# A helical minibinder against a TetR family C-terminal domain

The target is the C-terminal region of a TetR family transcriptional regulator from an unclassified Curtobacterium. Its binding site is mostly helical, with aromatic and aliphatic side chains bordered by charged ones. All structures and outcomes described here are computed, and none has been measured.

Target sequence: SLASSADTSVDGADYYRSAYRRFRETIRAGLTADVRDGREPATMDPVRGAKQLLALYDGLRLQSLLTADTDVVDEFDRAATRMRRGWSEQYEQPTYWDIPIAPRT

Starting binder, 72 residues: SEKYDELWDEIVELIENGDLEEAYELAEELIEVIEEAEEDPADPDEFGAEVIAISGAAAVLRYLLRRRLKNR

Computed backbone of the complex, before any changes:
């Protein structure tokens, strides 16, 4: 039973990894075209953009499963739009947004 | 899983052909199919893995296509 569970888990993980990479590559290619066509700034990194958009949705999806209080697609659309405006407005995100205000102790 | 892969490949082909409205509509359909599978899974372990792998990708692609259509 343990070996059977491990075998099933390995097969699912391989499918998940392969599928996820393929889908992310499609999104990266779309973002690359967006940069080329002027819909996104030239300084936006399509590889990072694809990772960040997927991470955003996956995180909202997890919250929805845990709390059942989130319209995931609506929340994703809102958050993704805010993220994209940051790509378009050529300003550096302050690193201290994610770090407590110094000094600390 | 074969059904999701076929729909995904169709969406990519439509995008490559410039048929963005059709691609957007098919991306919405893919999301609906995934949501229906989540509500009535025949094999929760298998559907769970496939749902995680493609649901986020479908939602992101839908978002990007919608934006392109609004800005044409």
């Amino acid at each position: 039973s343990l070996a059977s569970s491990a075998d099933t888990s390995v097969d699912g993980a391989d499918y998940y990894r392969s599928a996820y990479r393929r889908f992310r590559e499609t999104i990266r290619a779309g973002l690359t075209a967006d940069v080329r066509d002027g819909r996104e700034p030239a300084t936006m990194d399509p590889v990072r953009g694809a990772k960040q958009l997927l991470a955003l949705y996956d995180g909202l999806r997890l919250q929805s499963l845990l709390t059942a209080d989130t319209d995931v697609v609506d929340e994703f659309d809102r958050a993704a739009t805010r993220m994209r405006r940051g790509w378009s407005e050529q300003y550096e995100q302050p690193t201290y947004w994610d770090i407590p205000i110094a000094p600390r102790t | 899983s074969e059904k999701y892969d076929e729909l995904w490949d169709e969406i990519v082909e439509l995008i490559e052909n410039g048929d963005l409205e059709e691609a957007y509509e098919l991306a919405e359909e893919l999301i609906e199919v995934i949501e229906e599978a989540e509500e009535d899974p025949a094999d929760p372990d298998e559907f769970g893995a496939e749902v995680i792998a493609i649901s986020g990708a479908a939602a992101v692609l839908r978002y990007l296509l919608r934006r392109r259509l609004k800005n044409r």

The binder lays its third helix across the site, with further contacts from the first and second. Each candidate is built on the running best and compared with it, and its changes carry forward only if it improves on that design.

## The amino terminus and the third helix

The first candidate is S1M+I52A. Binder S1 grazes target Y15, and binder I52 has no steady partner. Where these changes are made, predicted affinity is preserved. The methionine rests against Y15 and the alanine brushes target Y16, but these contacts seem too peripheral to matter. The starting design remains the running best.

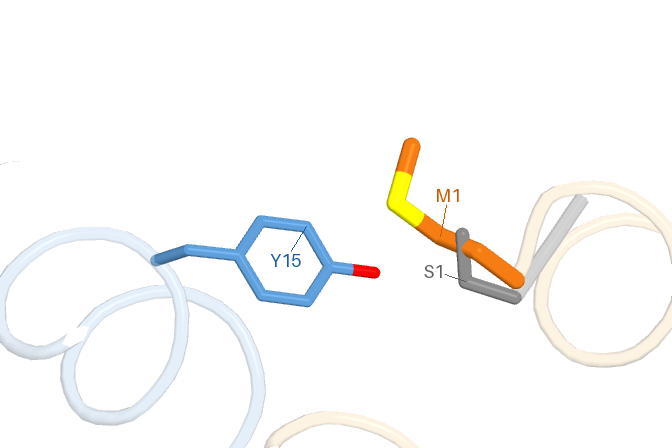
S1M beside target Y15, with the old side chain gray, the new one orange and target residues blue. These views use one predicted model apiece and draw its polar contacts as dashes; the text goes by what most predictions agree on, which may be fewer bonds.

G56P alters a third-helix glycine that only skims target L54, Y57 and D58. I'd call it a predicted winner for binding the target. The proline ring settles against those same residues, probably filling space that glycine leaves empty. Proline often disrupts helices, but here its compact, rigid shape appears to suit the surface. This becomes the running best.

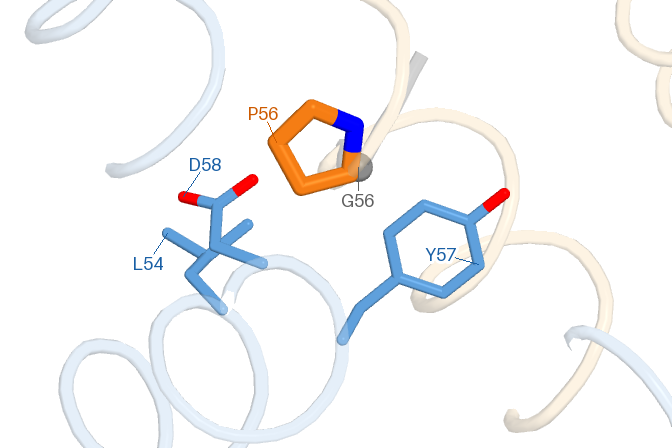
G56P with target L54, Y57 and D58.

In E38D+L61E, binder E38 starts with a salt bridge to target R61, while binder L61 has no consistent target contact. As a result of the pair, predicted affinity decreases sharply. No reliable bound arrangement emerges, so there are no new contacts to read. A charge placed among the third helix's nonpolar residues could be costly, though this candidate cannot separate the changes. Both are dropped.

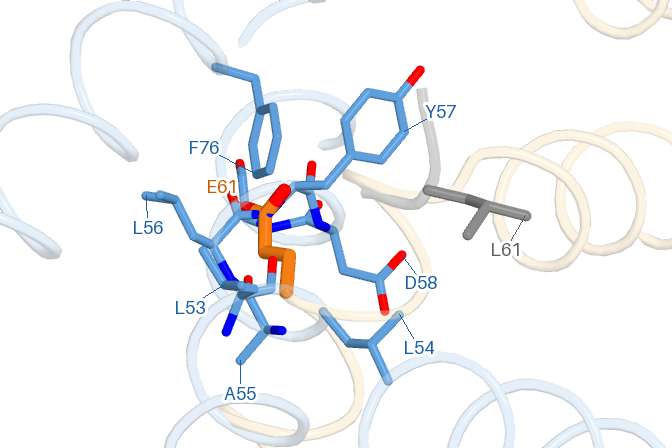
L61E laid onto the earlier design's pose, with target L53 through G59 and F76.

E38D+E50I shortens the same acid and replaces binder E50, which lies against target Y15 and hydrogen-bonds to it. Where this pair is introduced, modelled affinity holds, and the running best stands. The aspartate keeps the bridge to target R61, while the isoleucine trades the hydrogen bond for nonpolar contact with target Y15 and F23. That E38D is tolerated here casts suspicion on L61E in the previous candidate.

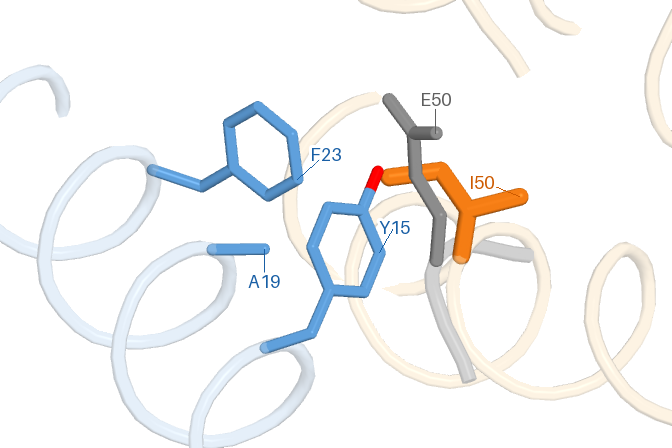
E50I with target Y15, A19 and F23.

S55V replaces a binder serine in light contact with target Y57 and R61. I'd call this a predicted loser for binding, and it is set aside. The valine presses on R61, but binder P56 loses touch with target L54. A larger nonpolar group may keep the helix from seating closely.

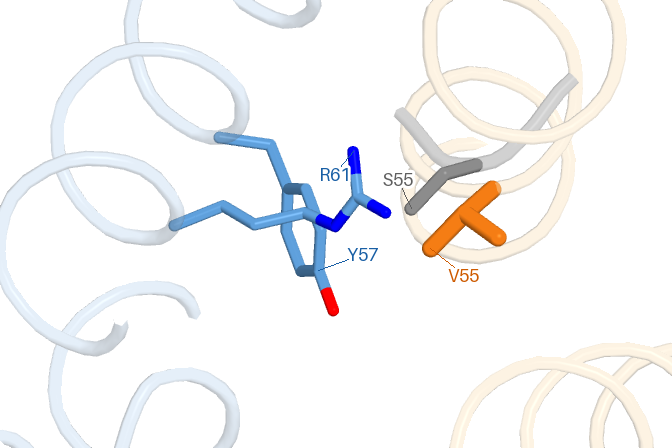
S55V with target Y57 and R61.

A57Q+R62K changes binder A57, which sits against target F23, and binder R62, which forms a salt bridge with target D77. As a result, computed affinity falls steeply, and neither is kept. The glutamine reaches target F23, R24 and L54 and hydrogen-bonds to the target backbone at Y20 and R24. The lysine finds no lasting partner, however, and binder I52, A53 and P56 lose contacts. Crowding, the missing bridge or both could be responsible.

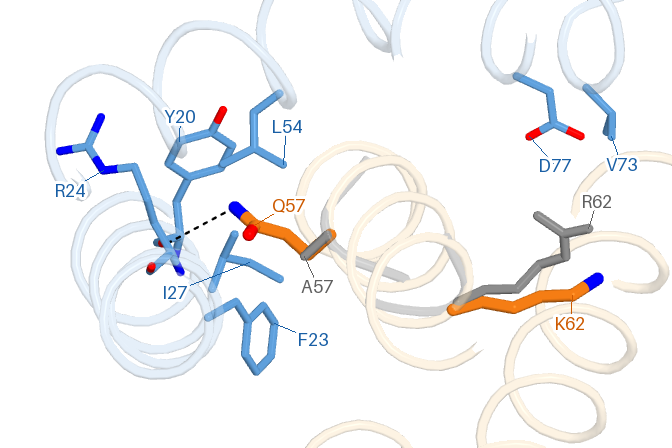
A57Q+R62K with target Y20, F23, R24, I27, L54, V73 and D77.

A59V enlarges a binder alanine that leans on target Y57. With this change, predicted affinity is preserved. The valine also reaches target F76, and binder S55 gains a hydrogen bond to Y57. There seems to be room for the extra bulk but little reward, so the running best keeps alanine.

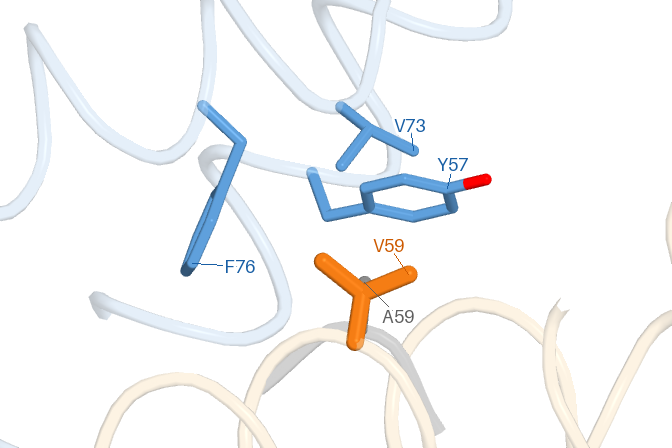
A59V with target Y57, V73 and F76.

## The second helix

I31P replaces a binder isoleucine that just reaches target V73. I'd call it a heavy loser for predicted binding, and it is discarded. The proline makes no steady target contact, binder E38 loses its bridge to target R61, and binder P56 parts from target L54. Lacking a backbone amide hydrogen, proline probably distorts the second helix, with effects well beyond its own position.

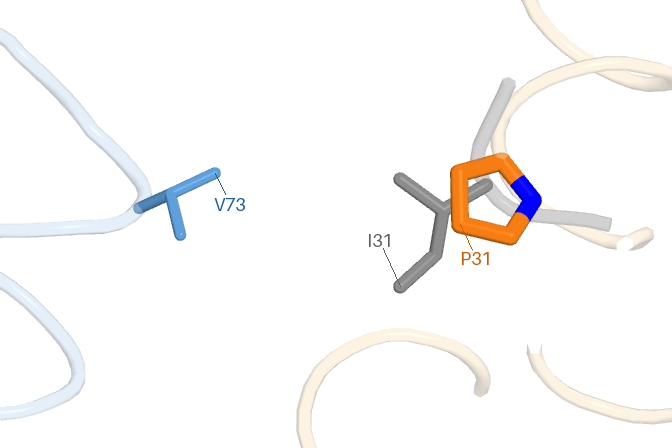
I31P beside target V73.

## The nonpolar center and its flanks

D45N+V60L pairs a binder loop residue that has no regular partner with binder V60, which nestles among target I27, L53, L54 and F76. As a result of these changes, predicted affinity decreases greatly, and the running best stands. The asparagine stays clear of the target, and the leucine meets the same residues as valine, so the contacts do not explain the loss. Leucine may overfill the space, but a loop effect cannot be excluded.

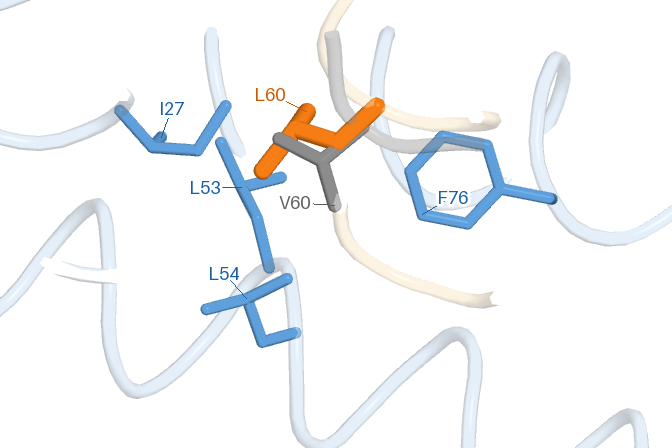
V60L with target I27, L53, L54 and F76.

A53W replaces a binder alanine tucked against target Y16, Y20 and F23. Where it is made, modelled affinity slips. The tryptophan retains only Y20, while binder E50, I52 and P56 lose their packing against target Y15, Y16 and L54, respectively. The rigid indole is probably too large for this spot, and the change is dropped.

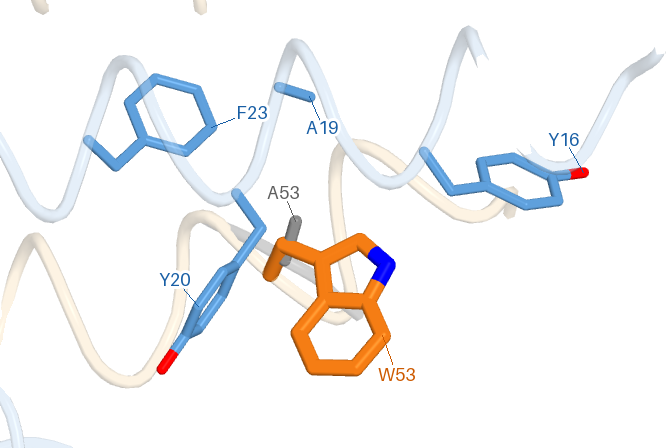
A53W with target Y16, A19, Y20 and F23.

D5F+Y63W alters opposite ends of the interface. Binder D5 forms a salt bridge with target R22. Binder Y63 lies against target F76, D77, A80 and R84, hydrogen-bonding to T81 and R84. I'd call the pair a winner for predicted binding, and it becomes the running best.

The phenylalanine gives up the bridge and joins target Y15, Y16, A19 and F23, while binder E50 shifts from Y15 to Y16. The tryptophan keeps the tyrosine's neighbors and a hydrogen bond to target T81, and extends to target L53 and W87. Both plausibly bury more nonpolar surface, but neither can be credited alone.

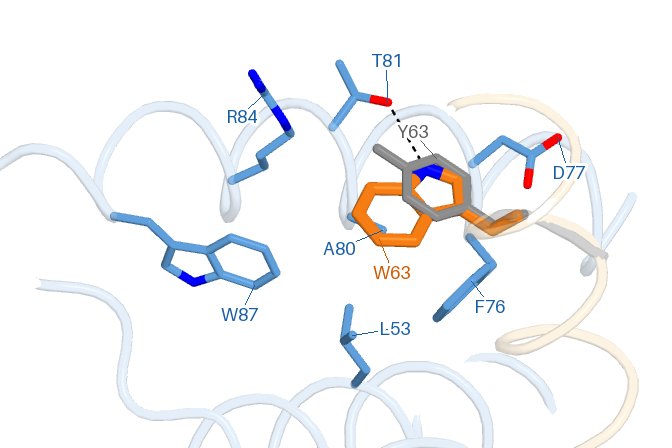
Y63W with target L53, F76, D77, A80, T81, R84 and W87.

E46K+V60A changes a binder loop glutamate that brushes target Y16, along with the valine facing target I27, L53, L54 and F76. As a result, predicted affinity increases, and both changes enter the running best. The lysine has no steady partner, and the alanine keeps only I27 and L53. Elsewhere, binder I31 and E35 close on target V73, and binder E38 hydrogen-bonds to target Y57. A smaller residue at binder position 60 may let the proteins settle closer, which fits the loss seen with leucine, though the loop's charge reversal could also contribute.

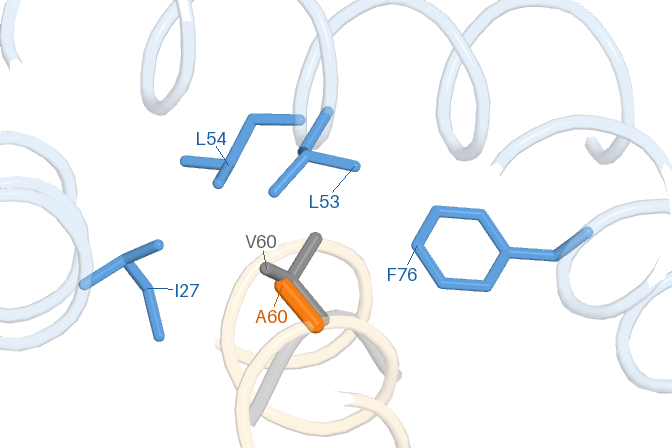
V60A with target I27, L53, L54 and F76.

## Along the sides of the third helix

I52F replaces a binder isoleucine now in glancing contact with target R61. Where this change is made, computed affinity is preserved. The ring lies against R61 and the residue's backbone hydrogen-bonds to it, perhaps too near solvent to add much. The running best keeps isoleucine.

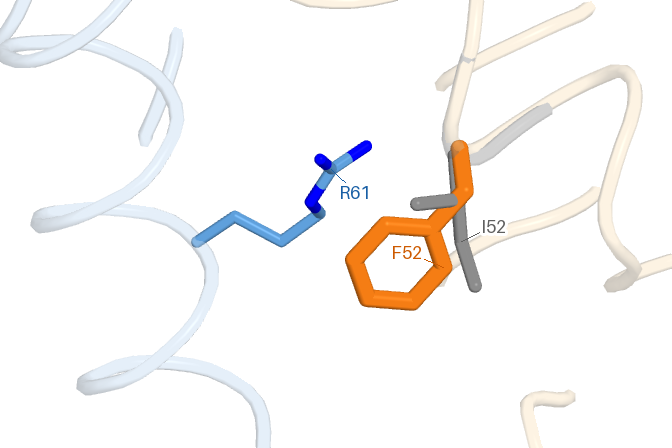
I52F beside target R61.

I52F+L64I repeats that change and alters binder L64, which rests on target G30 and L31. I'd call the combination neutral for predicted binding, and it is not adopted. The phenylalanine again meets target R61, the isoleucine exchanges G30 for target I27, and binder E2 hydrogen-bonds to target Y15. The new contacts seem worth about as much as the old.

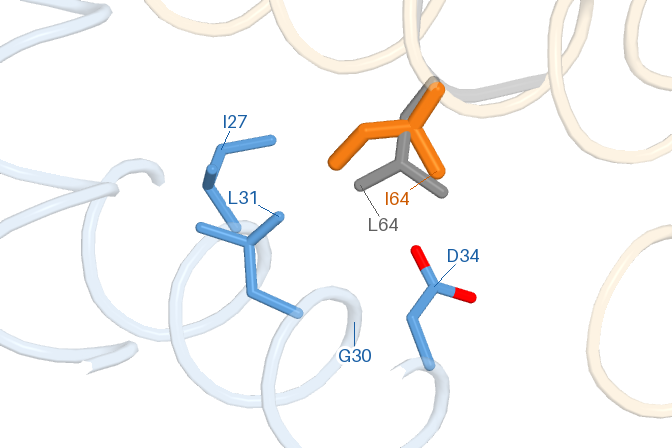
L64I, from I52F+L64I, with target I27, G30, L31 and D34.

L64I alone replaces the same leucine beside target G30 and L31. As a result, modelled affinity holds, and the running best stands. The isoleucine again contacts target I27 and L31, suggesting that this patch accepts either shape of aliphatic side chain.

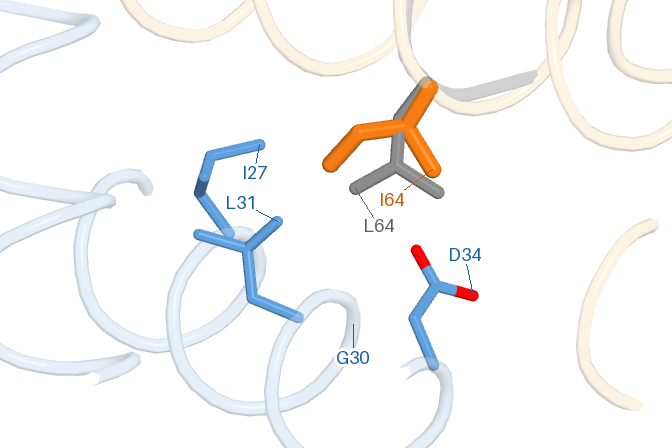
L64I alone, with target I27, G30, L31 and D34.

A53L+L64I combines that swap with a change to binder A53, which now only skims target Y16, Y20 and F23. With both in place, predicted affinity is preserved, and neither carries forward. The new leucine fits against Y16 and Y20, and the isoleucine behaves as before. Leucine's smaller size and flexibility may explain why it is tolerated where tryptophan, in an earlier design, is not.

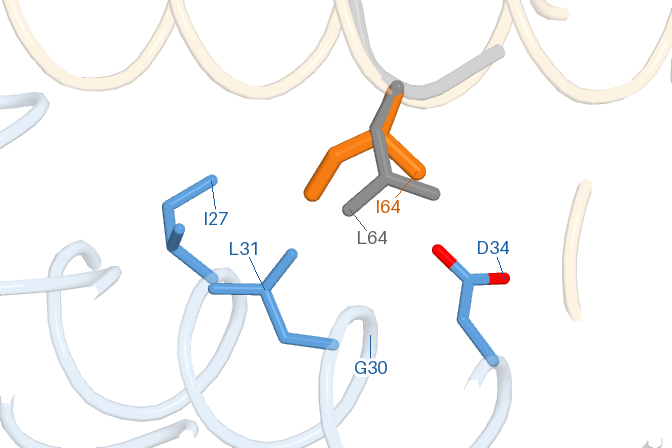
L64I, from A53L+L64I, with target I27, G30, L31 and D34.

A53L+S55L changes the same lightly engaged alanine and binder S55, which now touches target Y57 and hydrogen-bonds to target R61. I'd call this pair a predicted loser for binding, and it is dropped. Binder L53 meets target Y16, Y20 and F23. Binder L55 lies against target Y57 and R61 without the hydrogen bond, and binder I31 and E35 lose contact with target V73. S55L is the likelier cause, since A53L is tolerated with L64I and valine at position 55 also lowers predicted affinity.

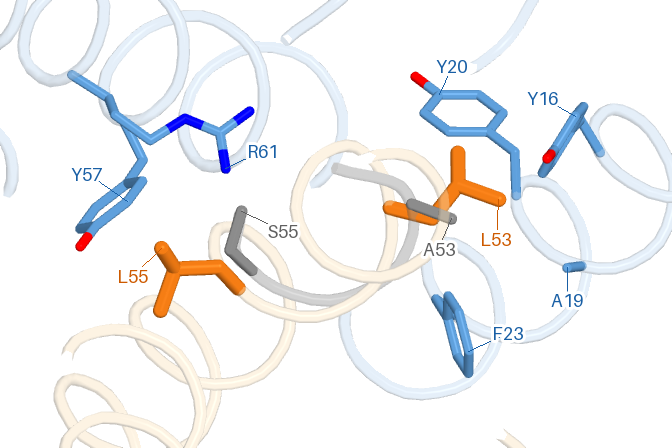
A53L+S55L with target Y16, A19, Y20, F23, Y57 and R61.

## The interface as a whole

The best design overall carries D5F+E46K+G56P+V60A+Y63W. It is predicted to bind far better than the starting design, with a confidently modelled interface.

Final sequence: SEKYFELWDEIVELIENGDLEEAYELAEELIEVIEEAEEDPADPDKFGAEVIAISPAAAALRWLLRRRLKNR

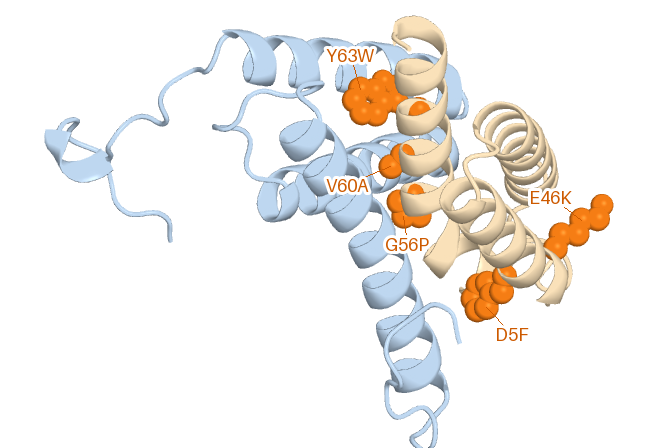
The final complex, with the target pale blue, the binder pale orange and side chains that differ from the start as orange spheres.

## What the target wants

The predictions favor compact side chains in the middle of the binder's third helix. Binder P56, the only change to improve predicted binding on its own, fits against target Y20, L54, Y57 and D58. Binder S55 suits target Y57 and R61, while binder A57 and A60 face target F23 and the I27/L53 patch. Binder positions 53, 59 and 64 accept modest aliphatic alternatives without a clear gain.

Large aromatics are favored toward the ends of the site: binder F5 and W8 around target F23, and binder W63 among target L53, F76, R84 and W87. Salt bridges line the border, joining binder D9 to target R22, binder E38 to target R61, binder R62 and R66 to target D77, binder R67 to target E40, and binder R68 to target D34. Most of these are retained throughout rather than tested.

The predictions argue against proline at binder position 31, tryptophan at 53 and larger nonpolar residues at 55. Evidence from paired changes also cautions against leucine at 60, glutamate at 61, and glutamine at 57 together with lysine at 62. An added contact is worth little if it disturbs the close fit of the helix around it.